The target is a gamma-glutamylcyclotransferase AIG2-like domain-containing protein from Nitrobacteraceae.

Target sequence: MTERLFVYGTLRRGSRHPWAAKLAASATCLGEARYNGRLYRITHYPGVVPSTQPDEWAYGDVFELRDPEILTALDAYEGCGPDDAEPTQYLRKLQKMTLADGTVVEAWMYVYNWSLENRERIKSGRFDEVES

Starting nanobody, numbered sequentially along the chain: QVQLQESGGGLVQPGGSLRLSCAASGFTFSIYDMYWVRQAPEKGLEWVSTIMYNGNITYYKDSVKGRFTVSRDNAKNTLYLQMNSLKPEDAAQYYCARGTKTEDPFAYRGQGTQVTVSS

Structure prediction before any mutation:
């Protein structure tokens, strides 16, 4: 079964983050997709939660993984791996999103799992990397 | 409990070499990215190098590129830093560290090992 990963923050194409480089080297990018969700700024990284409003979107890239075992180490990086205490800040969930050509695909994504009280909603649905 | 123990520091002349080691236990070492950081007198912690969980990708602070090489042996739960062509500005307490996106990037580090460079 082909495993896919949707990334909407610091791991998107063009990022200088080491994990973005890892994904670029070890997966095929299917292109940009939109997810029916709300994007928030957490710190220098974002979080997305599902939305019940049909016009709310978070944008990201979908990668088709050549080796799905990469997800074990990515879970550790995301703080929801086997050594992390619950409740974790993210949960990896299988979700549906829509590619630019209208195709609906399933992909794993890291859904934010802590309180969003006082977090900035990013209404554009597009995360900019750190402005340092 | 996460435990990291650095070793291999010492006194060396400019241009010399040292090899640092970091023994890890209390976590699944082979799935975590690892870091070397250092602290010089009167300075904060400074990132030196990153190595990803499987060793395939490494990154270096510009001032150490070409002189330092980070590596890991996941079978031995050990992280290494080979330091060549050492300069006085490399003198510092060196720490290995485990970090993830959601942790303080240097929340888990050892006691450190001192590198002194003097002529």
């Amino acid at each position: 079964m082909t495993e896919r990963l949707f990334v909407y923050g610091t791991l998107r194409r063009g990022s200088r983050h080491p994990w973005a480089a890892k994904l670029a080297a070890s997966a095929t990018c299917l292109g940009e997709a939109r997810y029916n969700g709300r994007l928030y700024r957490i710190t220098h990284y974002p979080g997305v939660v599902p939305s019940t409003q049909p016009d709310e979107w978070a944008y990201g890239d979908v990668f088709e993984l050549r080796d799905p075992e990469i997800l074990t180490a990515l879970d550790a990086y995301e703080g929801c791996g086997p050594d992390d205490a619950e409740p974790t800040q993210y949960l990896r969930k299988l979700q549906k999103m829509t590619l630019a050509d209208g195709t609906v695909v399933e992909a794993w994504m890291y859904v934010y799992n802590w309180s969003l009280e006082n977090r900035e909603r990013i209404k554009s649905g597009r995360f900019d990397e750190v402005e340092s | 409990q996460v435990q990291l123990q650095e070793s291999g520091g010492g006194l060396v002349q400019p241009g010399g070499s040292l090899r640092l080691s970091c023994a890890a236990s209390g976590f699944t070492f082979s799935i975590y990215d690892m870091y070397w950081v250092r602290q010089a007198p009167e300075k904060g912690l400074e990132w030196v190098s990153t190595i990803m969980y499987n060793g395939n990708i490494t990154y270096y602070k510009d001032s150490v590129k070409g002189r330092f090489t980070v590596s890991r042996d996941n079978a031995k739960n050990t992280l290494y830093l080979q330091m060549n062509s050492l300069k006085p500005e490399d003198a510092a307490q060196y720490y290995c560290a485990r970090g993830t996106k959601t942790e303080d990037p240097f929340a888990y580090r050892g006691q450190g090992t001192q590198v002194t460079v003097s002529s």

All structures and effects on binding described here are predicted by a computer model, and none is measured.

## Variant 1: T100G

With T100G, in the binder's CDR3, predicted affinity rises. Threonine rests against target Y77, which glycine only grazes. Nearby, binder K101 gains a backbone hydrogen bond to target Q89, and binder E103 meets target T43 and forms a salt bridge with R119. In exchange, binder T102 leaves target Q89 and Y90, and binder Y53 leaves target K22. Glycine's flexibility may let the loop settle differently in this design. The substitution is carried forward.

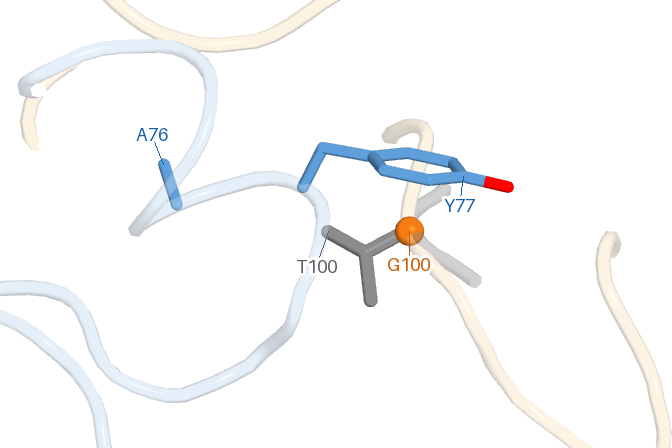
T100G beside target A76 and Y77, with the old side chain in gray, the new residue in orange and the target's residues in blue. Each close-up shows one of several predicted models, with close polar atoms joined by dashes; the text follows the consensus of the predictions, so the two can differ.

## Variant 2: M52L

The CDR2 substitution M52L scores about level with the best design so far. Methionine lies against target P18, W19 and K22, and leucine keeps P18 and K22 but loses W19. Binder Y53 and I57 pick up target K22 and A21, respectively, while binder Y59 hydrogen-bonds to the backbone of target R16. These gains may offset the loss. Methionine stays.

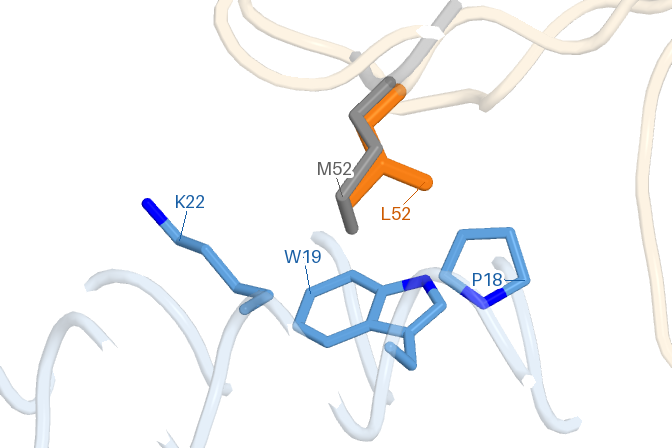
M52L with target P18, W19 and K22.

## Variant 3: I31F

In CDR1, I31F is expected to hurt binding. Isoleucine fits against T72, A73 and A76 on a target helix and P82 in the following loop. Phenylalanine retains only T72 and P82, and binder I57 also parts from target K22. The flat, bulky ring seems to match this surface less well than a branched aliphatic chain.

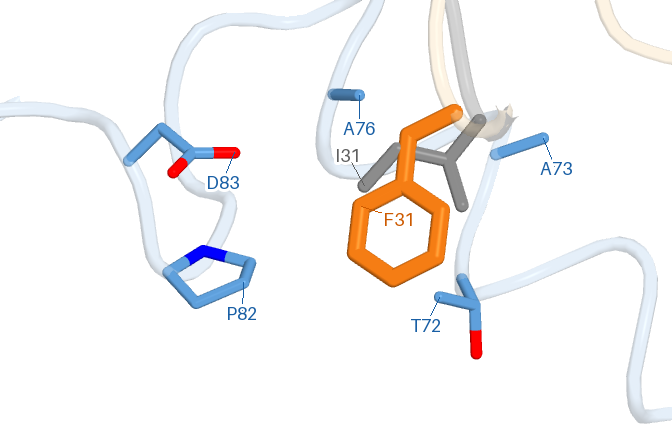
I31F among target T72, A73, A76, P82 and D83.

## Variant 4: Y53H

Predicted affinity falls sharply with Y53H in CDR2. Like tyrosine, histidine contacts the target's helical residues W19 and A73, and it even adds a hydrogen bond to target K22. The contacts therefore do not explain the drop, although a smaller, more polar ring may cover this hydrophobic surface less effectively.

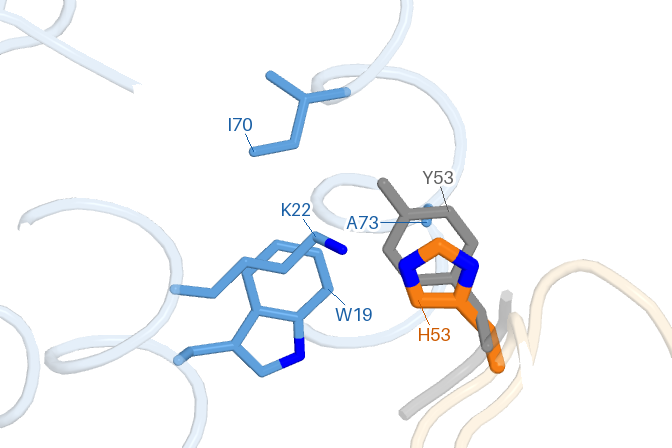
Y53H with target W19, K22, I70 and A73.

## Variant 5: I57D

I57D, also in CDR2, comes out ahead in the prediction. Isoleucine can offer target K22 only nonpolar contact, whereas aspartate forms a salt bridge with its positively charged amino group. Binder Y53 also regains contact with that lysine. Charge pairing is the likely source of the gain, and the best design so far now carries both T100G and I57D.

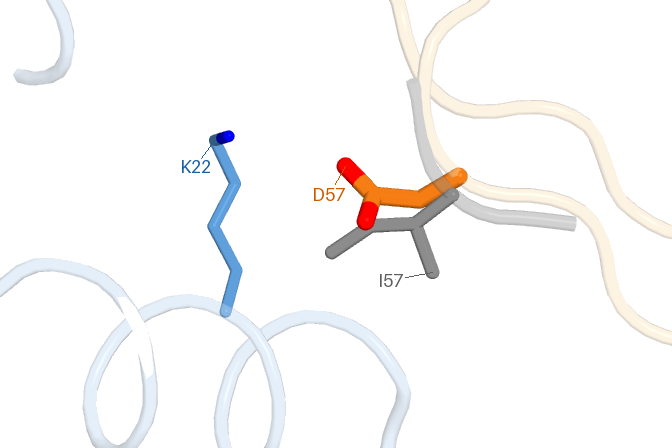
I57D beside target K22.

## Variant 6: I31Q

The CDR1 variant I31Q scores below the best design so far. In that design isoleucine touches target T72, A76 and P82, of which glutamine keeps only T72. The hydrogen bond from binder Y32 to target D83 also disappears. A polar amide is probably a poor partner for the nonpolar alanine and proline.

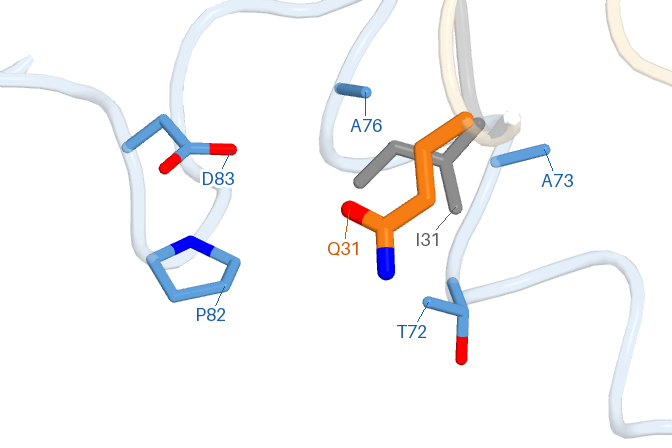
I31Q among target T72, A73, A76, P82 and D83.

## Variant 7: K101A

K101A, in CDR3, comes out far behind in the prediction. Lysine lies along target Y45, Y77, E78 and Y90 and forms a salt bridge with E78, while its backbone hydrogen-bonds to Q89 and to the backbone of Y77. Alanine has no lasting contact with the target. Binder T102 now reaches target Q89, but binder Y32 loses its hydrogen bond to target D83.

Lysine appears to suit this site by offering a long hydrocarbon stem to the tyrosines and a positive charge to the glutamate. Since even the backbone bonds vanish, the side chain probably holds this part of the loop in place.

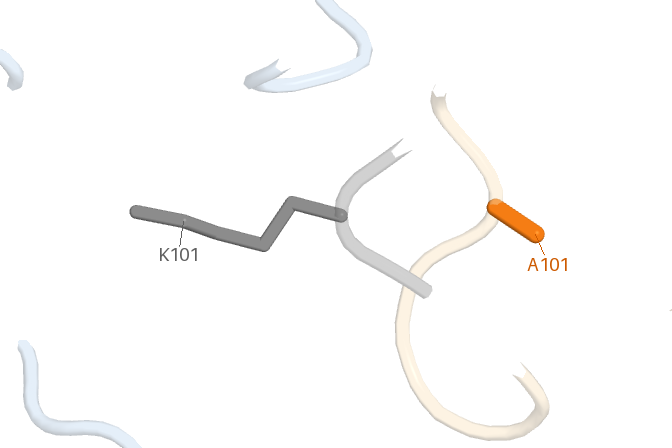
K101A, with the old binder laid onto the new pose and no target residue close enough to be drawn.

## Variant 8: Y53W

Enlarging the CDR2 ring with Y53W leaves predicted affinity about the same. Tryptophan preserves tyrosine's contacts with target W19, K22 and A73 and extends to I70. The site seems to have room for a larger aromatic group without rewarding the extra reach, and tyrosine is retained.

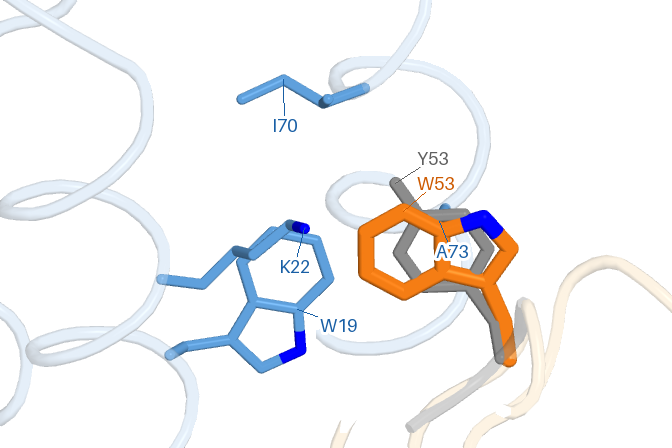
Y53W with target W19, K22, I70 and A73.

## Variant 9: Y59T

Y59T, in CDR2, lowers predicted affinity. Tyrosine leans on P18 in a target helix, whereas the shorter threonine finds no stable partner. The hydrogen bond between binder Y32 and target D83 is lost as well. Aromatic rings often associate favorably with proline, so losing that pairing is a plausible cause.

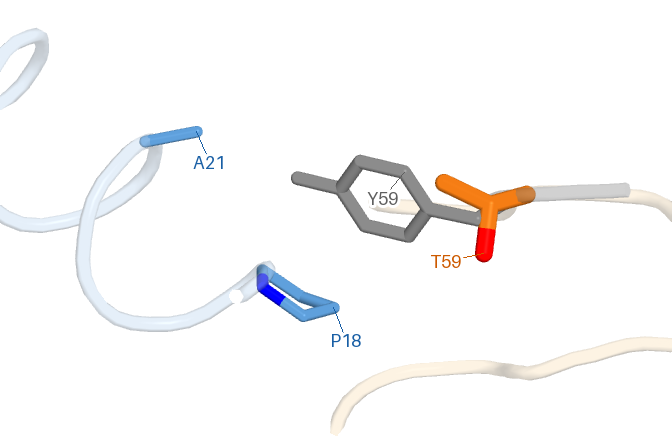
Y59T near target P18 and A21.

## Variant 10: Y59F

At the same position, Y59F is expected to make little difference. Phenylalanine lacks tyrosine's hydroxyl but still sits against target P18. Read alongside Y59T, this suggests that the ring supplies the useful interaction and the hydroxyl is dispensable. The design keeps tyrosine.

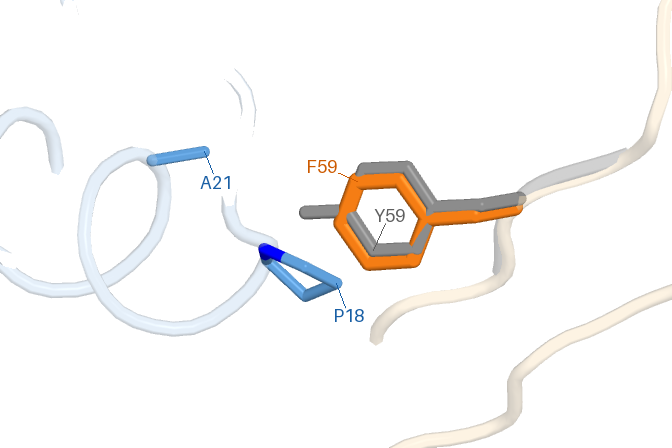
Y59F near target P18 and A21.

## Variant 11: M52D

The CDR2 substitution M52D scores far below the best design so far. Methionine's contacts with target P18, W19 and K22 dwindle to a faint touch on K22, and binder Y53 loses that lysine too. Unlike aspartate at binder position 57, this one forms no salt bridge. It probably puts a charge where the target needs nonpolar cover, which both methionine and leucine can supply.

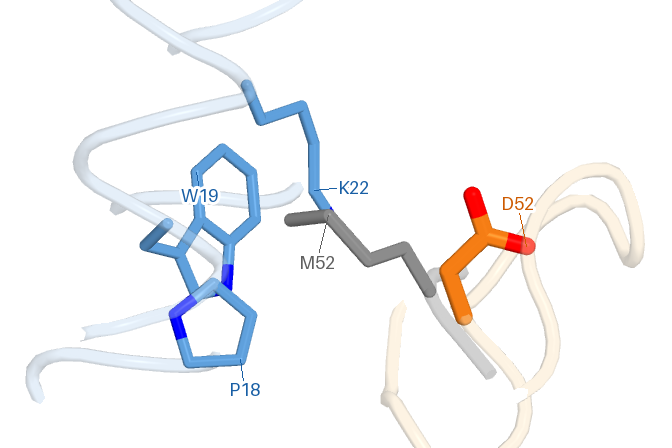
M52D with target P18, W19 and K22.

## Variant 12: T102N

Predicted affinity holds steady with T102N in CDR3, and the substitution is not kept. Both threonine and asparagine merely brush target loop residues H44 and Y45. Binder Y32 loses its hydrogen bond to target D83 here without evident cost, so that loss alone is unlikely to explain the poorer variants that share it.

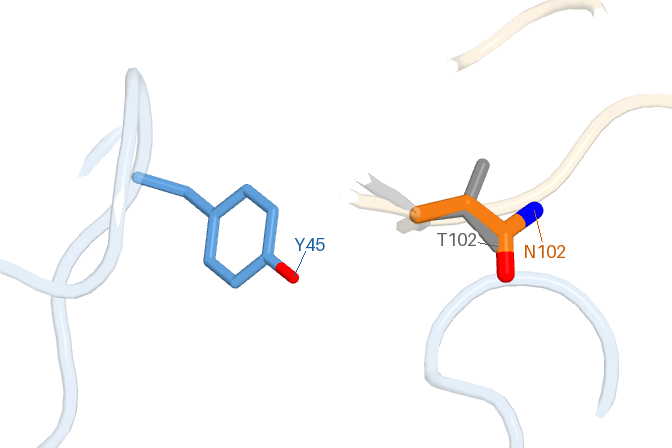
T102N beside target Y45.

## Variant 13: I31S

I31S is expected to hurt binding severely. Where the CDR1 isoleucine nestles against target T72, A76 and P82, serine only skims T72, A73 and A76. Binder Y32 switches its hydrogen bond from target D83 to D84. Being both small and polar, serine probably leaves the patch even less well covered than glutamine does.

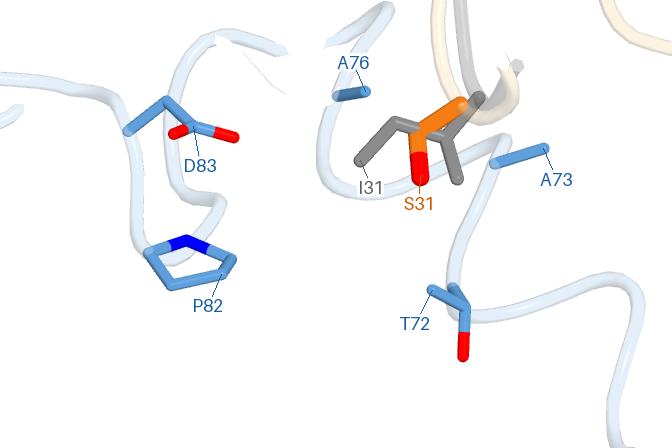
I31S among target T72, A73, A76, P82 and D83.

## Variant 14: I31L

I31L comes out roughly even in the prediction, so isoleucine stays. Leucine keeps target T72 and P82 while giving up A76. Phenylalanine retains the same partners yet scores below isoleucine, so the contacts alone do not separate the two substitutions. A medium-sized aliphatic shape seems to be what this CDR1 position needs.

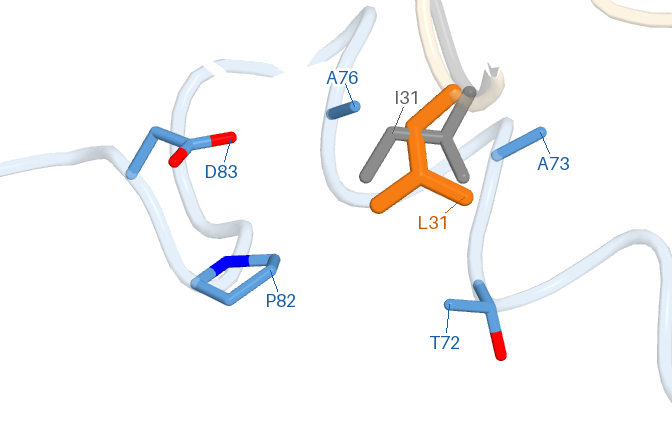
I31L among target T72, A73, A76, P82 and D83.

## Variant 15: Y53H alongside D57

When Y53H is made in the binder carrying D57, predicted affinity falls. Histidine stays against target W19 and A73 but loses tyrosine's contact with K22, and binder Y32 no longer hydrogen-bonds to target D83. The penalty is milder than in variant 4, but both results, together with the tolerance for tryptophan, point to a preference for a larger, more hydrophobic ring.

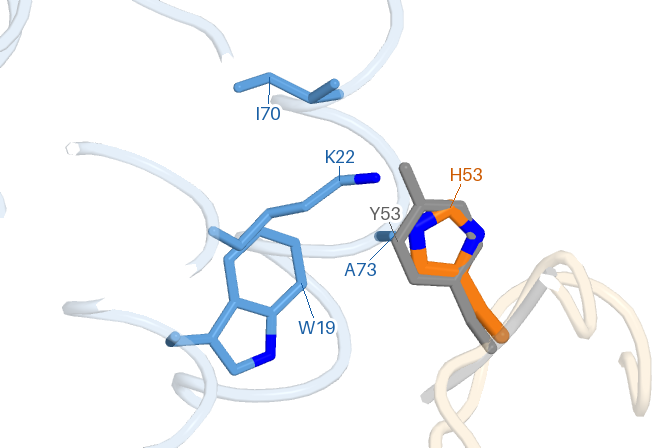
Y53H with target W19, K22, I70 and A73.

## Variant 16: G100T

G100T, which restores the original CDR3 residue, scores about the same as the best design so far. Threonine settles back against target Y77, and binder T102 returns to target Q89 and Y90. Meanwhile binder K101 loses its backbone hydrogen bond to target Q89, and binder E103 leaves target T43. Glycine is retained, but its earlier advantage is not evident with binder D57 present, and the contacts do not clearly show why.

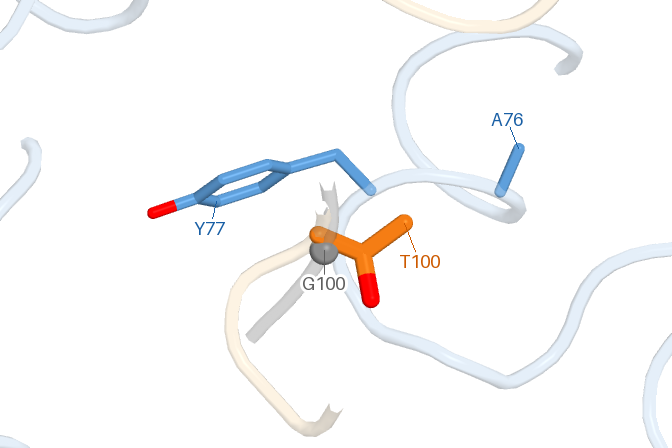
G100T beside target A76 and Y77.

## The final design

The best design overall carries T100G and I57D. It scores far above the starting nanobody, and its interface is predicted with confidence.

Final sequence: QVQLQESGGGLVQPGGSLRLSCAASGFTFSIYDMYWVRQAPEKGLEWVSTIMYNGNDTYYKDSVKGRFTVSRDNAKNTLYLQMNSLKPEDAAQYYCARGGKTEDPFAYRGQGTQVTVSS

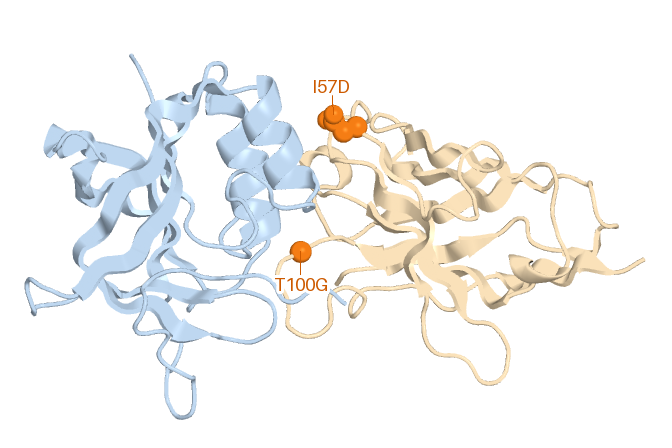
The whole final complex, with the target in pale blue, the binder in pale orange and the substitutions T100G and I57D marked by orange spheres.

Against this target, the predictions favor an interface carried by binder positions 31, 52, 53 and 101, with support from 57 and 59. In CDR3, they favor lysine at 101, set among the target's tyrosines and paired with target E78. Position 100 accepts glycine or threonine in the final design, and 102 accepts threonine or asparagine. In CDR1, position 31 does best with isoleucine or leucine against target T72 and P82. Binder F27, T28 and Y32 also contact target D83, and binder D33 hydrogen-bonds to target W19, but these positions are untested.

In CDR2, the predictions favor nonpolar cover over target P18, W19 and A73: methionine or leucine at 52, tyrosine or tryptophan at 53, and tyrosine or phenylalanine at 59. Aspartate is expected to help at 57, where it pairs with target K22. The choices predicted to weaken binding, and so to be avoided, are alanine at 101, aspartate at 52, histidine at 53, threonine at 59, and a polar or bulky aromatic side chain at 31.